# Editing a nanobody against a BLUF domain-containing protein

The surface covered here combines strands, a helical stretch and nearby loops, and mixes hydrophobic side chains with polar and charged ones. It belongs to a BLUF domain-containing protein from Hyphomicrobiales, and the binder is a 115-residue nanobody. All structures and binding effects were predicted by computation, and none was measured.

Target sequence: MAVRLVYASKLASGVKSSDIDAIAATSADRNARRGITGILALDGDHVCQILEGPDADVSSLFDTIIKDRRHEGVVELHRTPIDRPRFAGWGMARRPMIDVVMMAYAD

Starting nanobody: QVQLQESGGGLVQAGGSLRLSCAASGSISTNTLMTWYRQAPGKQREWVATMNSAGETVYASSVEGRFTLSRDNAKNTVYLQMNSLKPEDTAVYYCNLLKGNDNYWGQGTQVTVSS

Structure prediction before any mutation:
């Protein structure tokens, strides 16, 4: 019952990319304890994130992410069932957008 | 197995327009992600734009406002309308389809923008 969810958004006015890096680092342990892993990418003010984990927990996290005022225009790009998570360790350093999109295409 | 065929590339003067097509041999109307990438000689491949099966789009900052994705679900085709082309847009453009967990690539189409 694991899923991979890919979403895109745009940083809110006045939010720096370093703020997003810090938020990702801070939440990594909490998400790992919930069985959620993933990666995050920035291209200018465009955000793309891949989340993998149990459907209920990923969905609950995504609901929280949608409400976060530090970004706007959240678009769910892709959601698919997966047999096993591919992305080791929540809290990986920010990655180029092409890497994130390519990793979502794994298999 | 899905096959992808890009077309519409060519030579155009700066400021001009081209429309690229990516035709898929299967449905793109459910659980799909269509993405355009480009690669210039001697450079790493660069993400250009992505469209999900609902038709929602995201663009790289270097092309936002100039490039537009659209699709025709009946033809299983995604289009990349490229306006206000610049010499730095010169590259081979590739389309990619993610359908469920299956990943497919086209062979690419050359776009050359002369000054």

Numbering runs sequentially along each chain rather than following an antibody scheme. Each mutant was made from, and compared with, the best design so far, called the working design. The starting nanobody could not be placed reliably on the target.

## 1. G100Q

G100Q, in CDR3, gave a predicted loss. Glutamine added a polar side chain where there had been none, but neither version had a dependable pose, so contacts could not explain the result. Glycine stayed.

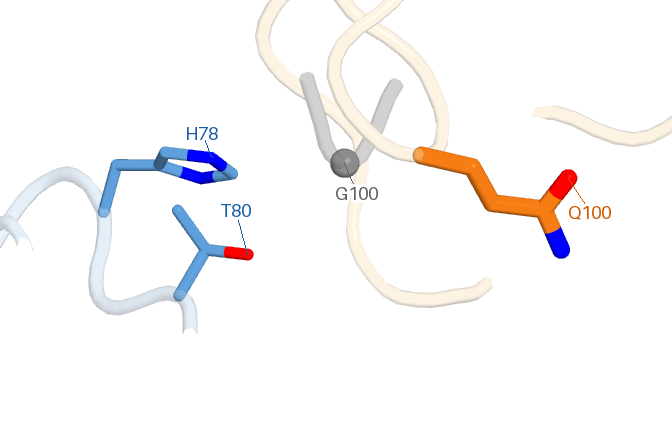
G100Q near target H78 and T80, with the old side chain in gray, the new one in orange and target residues in blue. Each close-up shows one of several predicted models, with close polar atoms joined by dashes; only those that persist from model to model count as bonds in the text.

## 2. N31G

The calculation disfavored N31G, in CDR1. The edit removed an amide capable of hydrogen bonding, though with both poses uncertain, no particular interaction could be blamed. Asparagine was retained.

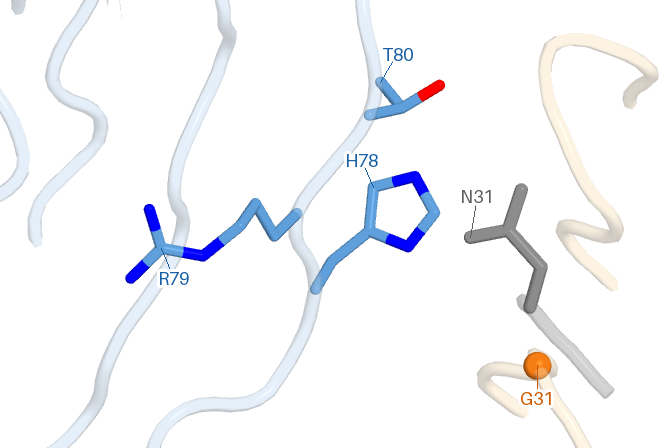
N31G with target H78, R79 and T80.

## 3. T32S

T32S, also in CDR1, brought a predicted gain and entered the working design. The nanobody now had a credible pose, in which S32 only grazed target H78. So faint a contact explained little, but removing threonine's methyl group may have helped the loop settle.

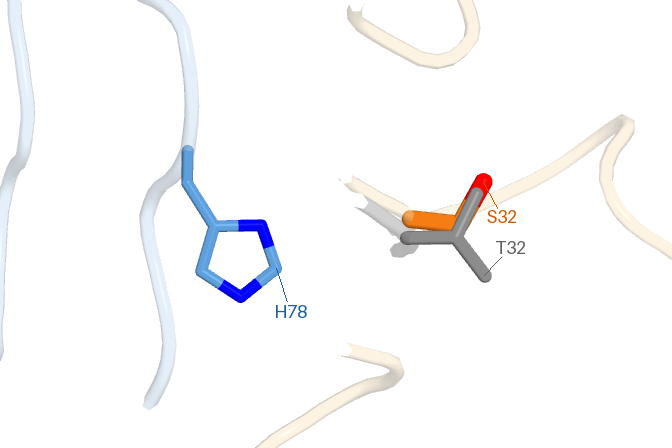
T32S beside target H78.

## 4. N101W

N101W, in CDR3, caused a large predicted loss and was dropped. N101 had hydrogen-bonded to target R4 and the backbone of target P81, whereas the mutant had no reliable placement. A bulky indole probably could not replace the compact amide at this polar spot.

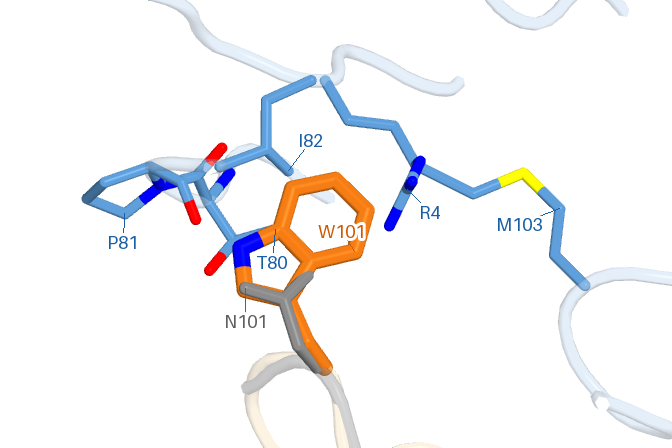
N101W laid onto the earlier design's pose, with target R4, T80, P81 and I82.

## 5. N101S

N101S was strongly disfavored by the calculation, and asparagine stayed. The pose again became uncertain, so bulk alone could not account for both losses at this position. Asparagine's reach and its paired donor and acceptor seemed to suit target R4 and P81 better than a short hydroxyl did.

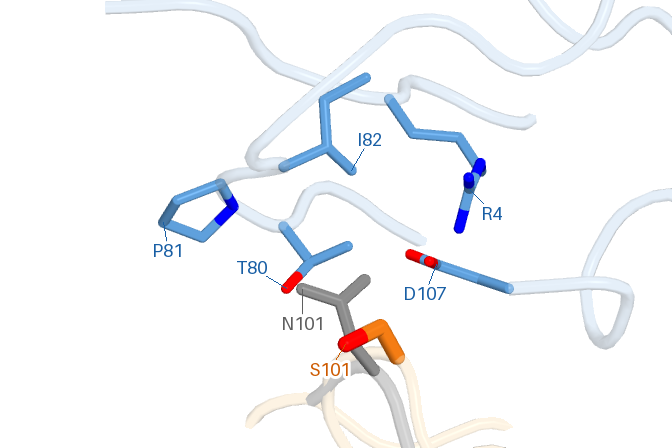
N101S with target R4, T80, P81 and I82.

## 6. N103Q

N103Q, in CDR3, left the prediction essentially unchanged and was not adopted. Asparagine had just brushed target Y105, and the longer glutamine rested against it. Closer contact did not by itself improve the design.

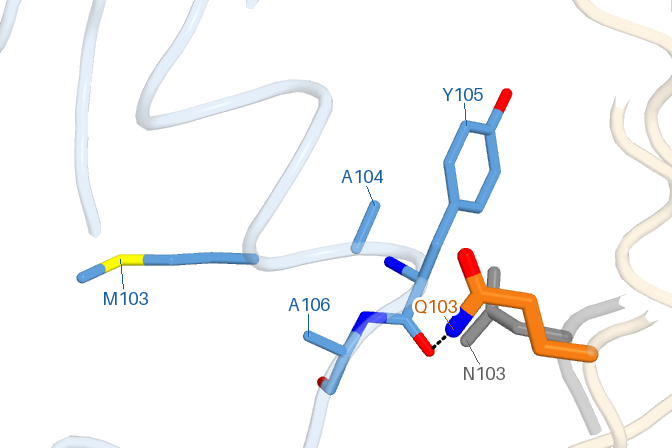
N103Q near target M103, A104, Y105 and A106.

## 7. N96I

The calculation favored N96I, at the base of CDR3, and it was carried forward. Asparagine had made no consistent target contact, while isoleucine lay against target Y105. Binder L33 also packed against that tyrosine, and the backbones of binder L33 and T35 hydrogen-bonded to it. A hydrophobic side chain plausibly suited the aromatic ring, and the changes together appeared to outweigh losing the bond from binder N101 to target R4.

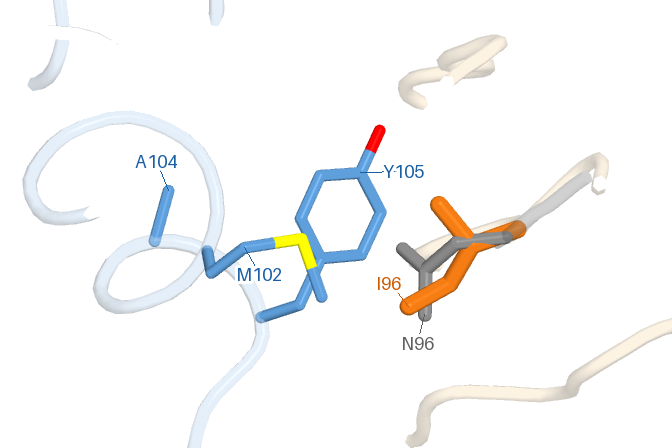
N96I with target M102, A104 and Y105.

## 8. G100L

A predicted loss followed G100L, in CDR3, so glycine remained. Its backbone had hydrogen-bonded to target H78, whereas leucine merely skimmed target Y105. Binder L33 and T35 lost their hydrogen bonds to that tyrosine. The binder's S32 backbone gained one, and its L98 met target V101 and M102, but this rearrangement evidently did not compensate.

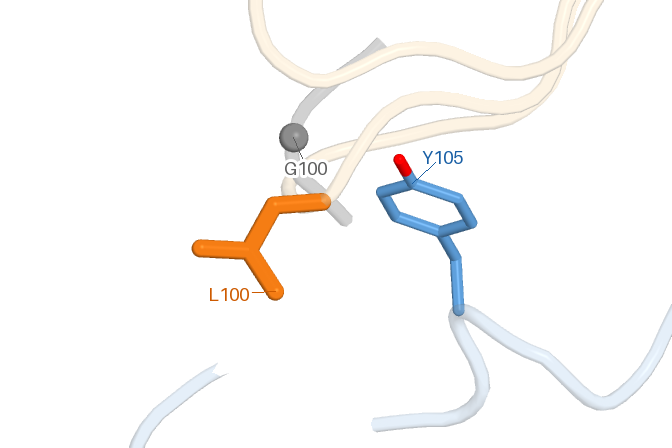
G100L near target Y105, with the old binder laid onto the new pose.

## 9. L98I and N103M

Together, the CDR3 edits L98I and N103M produced a predicted gain, and both joined the working design. Binder I98 lay against target H78 and Y105, as leucine had. Binder N103 had packed against target Y105 and hydrogen-bonded to its backbone. Methionine gave up that bond but spread across target M102, Y105 and A106, a patch plausibly suited to a flexible, nonpolar chain.

Elsewhere, binder W47 met target H46, binder I96 met target I98, and binder N101 regained its bond to target R4. Binder L33 and T35 lost their backbone bonds to target Y105, and L33 also lost its packing there. Neither edit was tested alone, so neither could claim the credit.

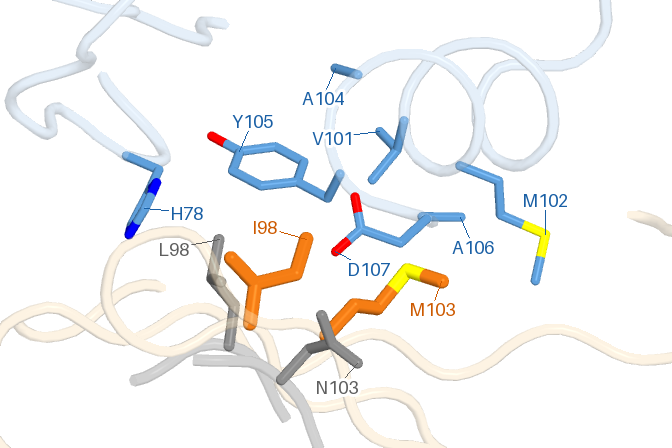
L98I and N103M with target H78, V101, M102, Y105 and A106.

## 10. G100S

G100S led to a large predicted loss and was discarded. Glycine had lightly touched target H78, T80 and Y105, and with serine the nanobody could no longer be placed with confidence. Since glutamine and leucine had also been disfavored, this part of CDR3 probably needed glycine's backbone freedom or lacked room for a side chain.

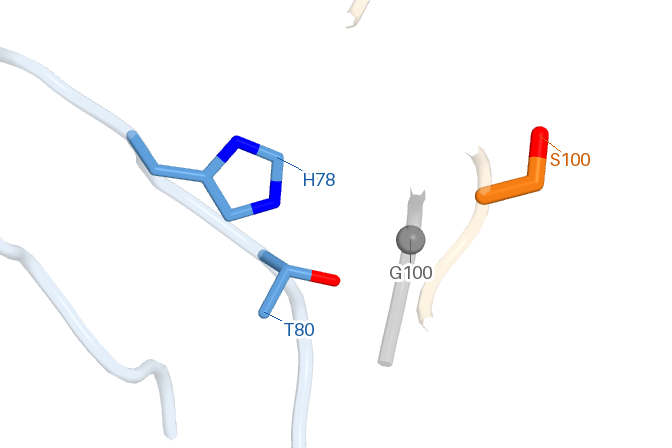
G100S beside target H78 and T80.

## 11. Y59S

The calculation strongly disfavored Y59S, in CDR2, and tyrosine stayed. Y59 had hydrogen-bonded to target H46 through its backbone, and the mutant lacked a trustworthy pose. Serine has the same backbone atoms, so the effect was probably indirect, perhaps a loss of local support.

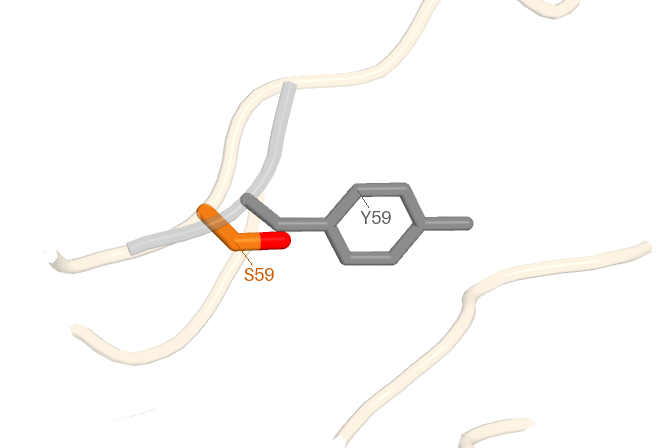
Y59S, with no target residue close enough to be drawn.

## 12. Y59E

Y59E likewise gave a large predicted loss and was set aside. With negatively charged glutamate in place of the aromatic ring, the pose that held the backbone bond to target H46 was no longer dependable. The contacts did not reveal why.

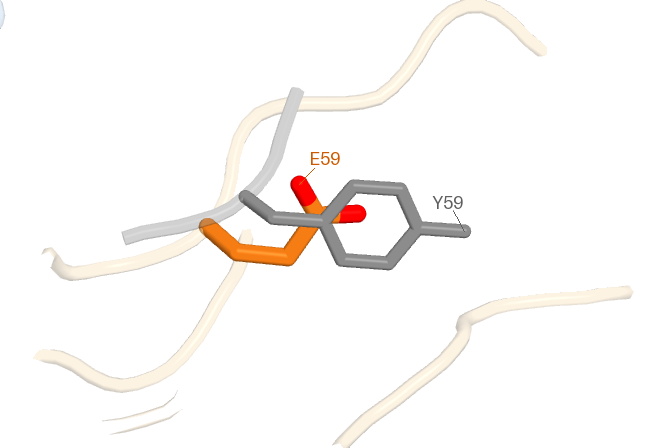
Y59E, with no target residue near enough to show.

## 13. E56K

E56K, in CDR2, was disfavored by the calculation and not kept. Lysine lay against target V75 just as glutamate had, but binder I98 lost its packing with target H78. Reversing the charge may have shifted how the nanobody sat.

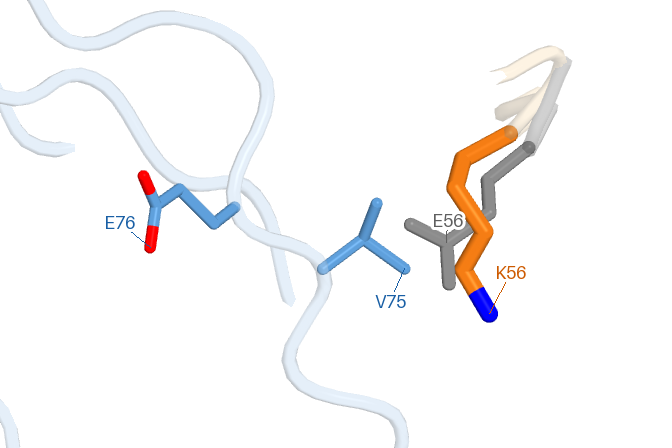
E56K with target V75 and E76.

## 14. T35I

With T35I, at the end of CDR1, came a predicted gain, and the working design took it on. Threonine had made only glancing contact with target I98, whereas isoleucine nestled against both I98 and V101 of the target helix. Exchanging a hydroxyl for a larger hydrocarbon branch likely made a better match for this hydrophobic surface.

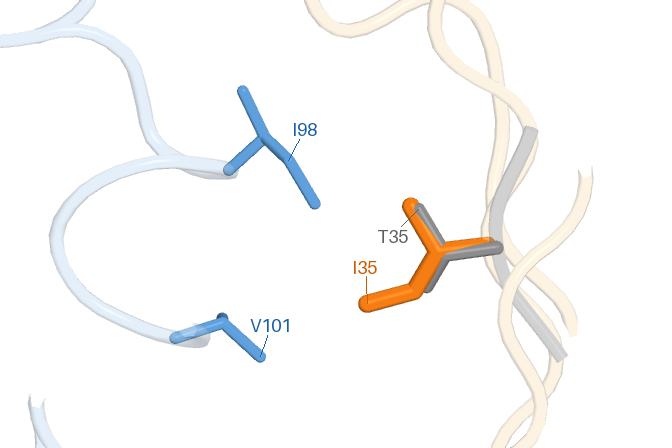
T35I against target I98 and V101.

## 15. Y59Q

Y59Q, in CDR2, made no appreciable predicted difference, so tyrosine remained. Glutamine preserved the backbone hydrogen bond to target H46, suggesting that an aromatic ring was not essential. A fairly long, uncharged side chain might be enough, although this mutant also carried T35I, which the serine and glutamate mutants had lacked.

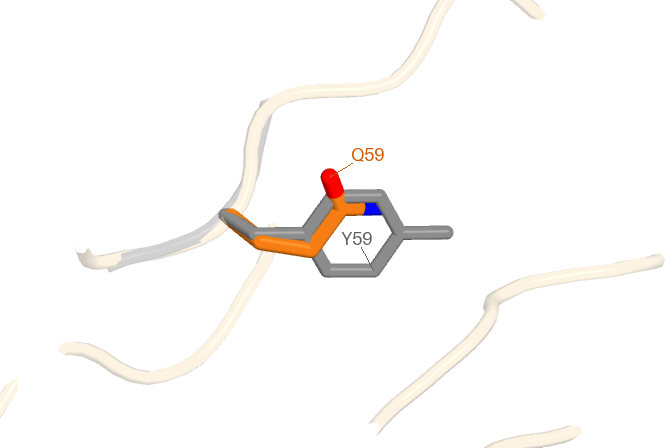
Y59Q, with no target residue within drawing range.

## 16. E56M

The calculation was indifferent to E56M, in CDR2, and glutamate was kept. Both side chains rested on target V75. The negative charge therefore seemed dispensable, and the earlier loss with lysine may have reflected an unwelcome positive charge.

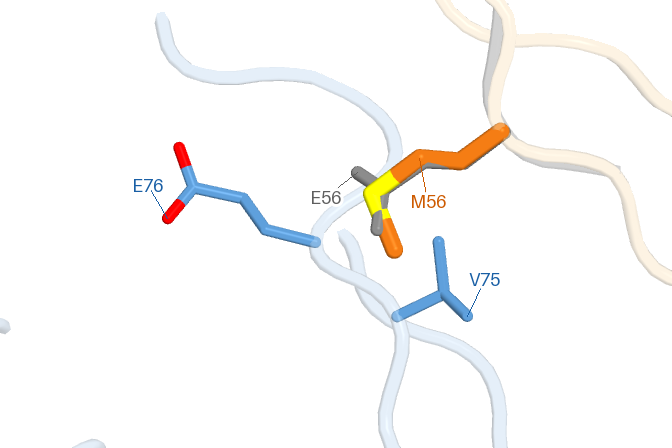
E56M with target V75 and E76.

## The resulting design

The best design overall carried T32S, T35I, N96I, L98I and N103M. It showed a large predicted gain over the start and had a confidently modelled interface.

Final nanobody: QVQLQESGGGLVQAGGSLRLSCAASGSISTNSLMIWYRQAPGKQREWVATMNSAGETVYASSVEGRFTLSRDNAKNTVYLQMNSLKPEDTAVYYCILIKGNDMYWGQGTQVTVSS

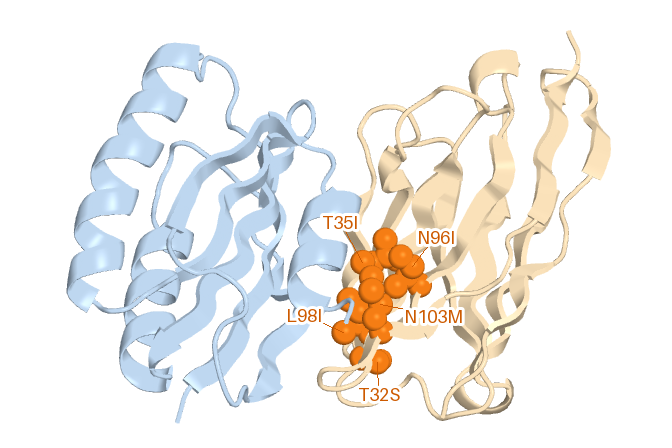
The whole final complex, with the target in pale blue, the binder in pale orange and the side chains that differ from the start as orange spheres.

## What this target wants from a binder

The predictions favor hydrophobic side chains against the target's helical stretch. Isoleucines at binder positions 35 and 96 both met target I98, with I35 also reaching V101. Binder I98 and M103, supported only as a pair, flanked target Y105. The framework contributed too, with binder Y37 against target I98 and M102, and binder W47 against target H46 and M97.

On the strands, the model placed binder L33, T50 and N52 against target L77, and binder E56 and V58 against target V75. Polar contacts completed the interface. Binder N101 hydrogen-bonded to target R4 and P81, binder N31 to target H78, binder S61 to target D45, and the binder Y59 backbone to target H46. Salt bridges joined binder R45 to target D99 and binder E64 to target K10.

Among the binder residues tried, the predictions favor asparagine at 31 and 101, serine at 32 and glycine at 100. They accept tyrosine or glutamine at 59, and glutamate or methionine at 56. They argue against adding a side chain at 100, removing the amide at 31 or 101, placing serine or glutamate at 59, and putting lysine at 56.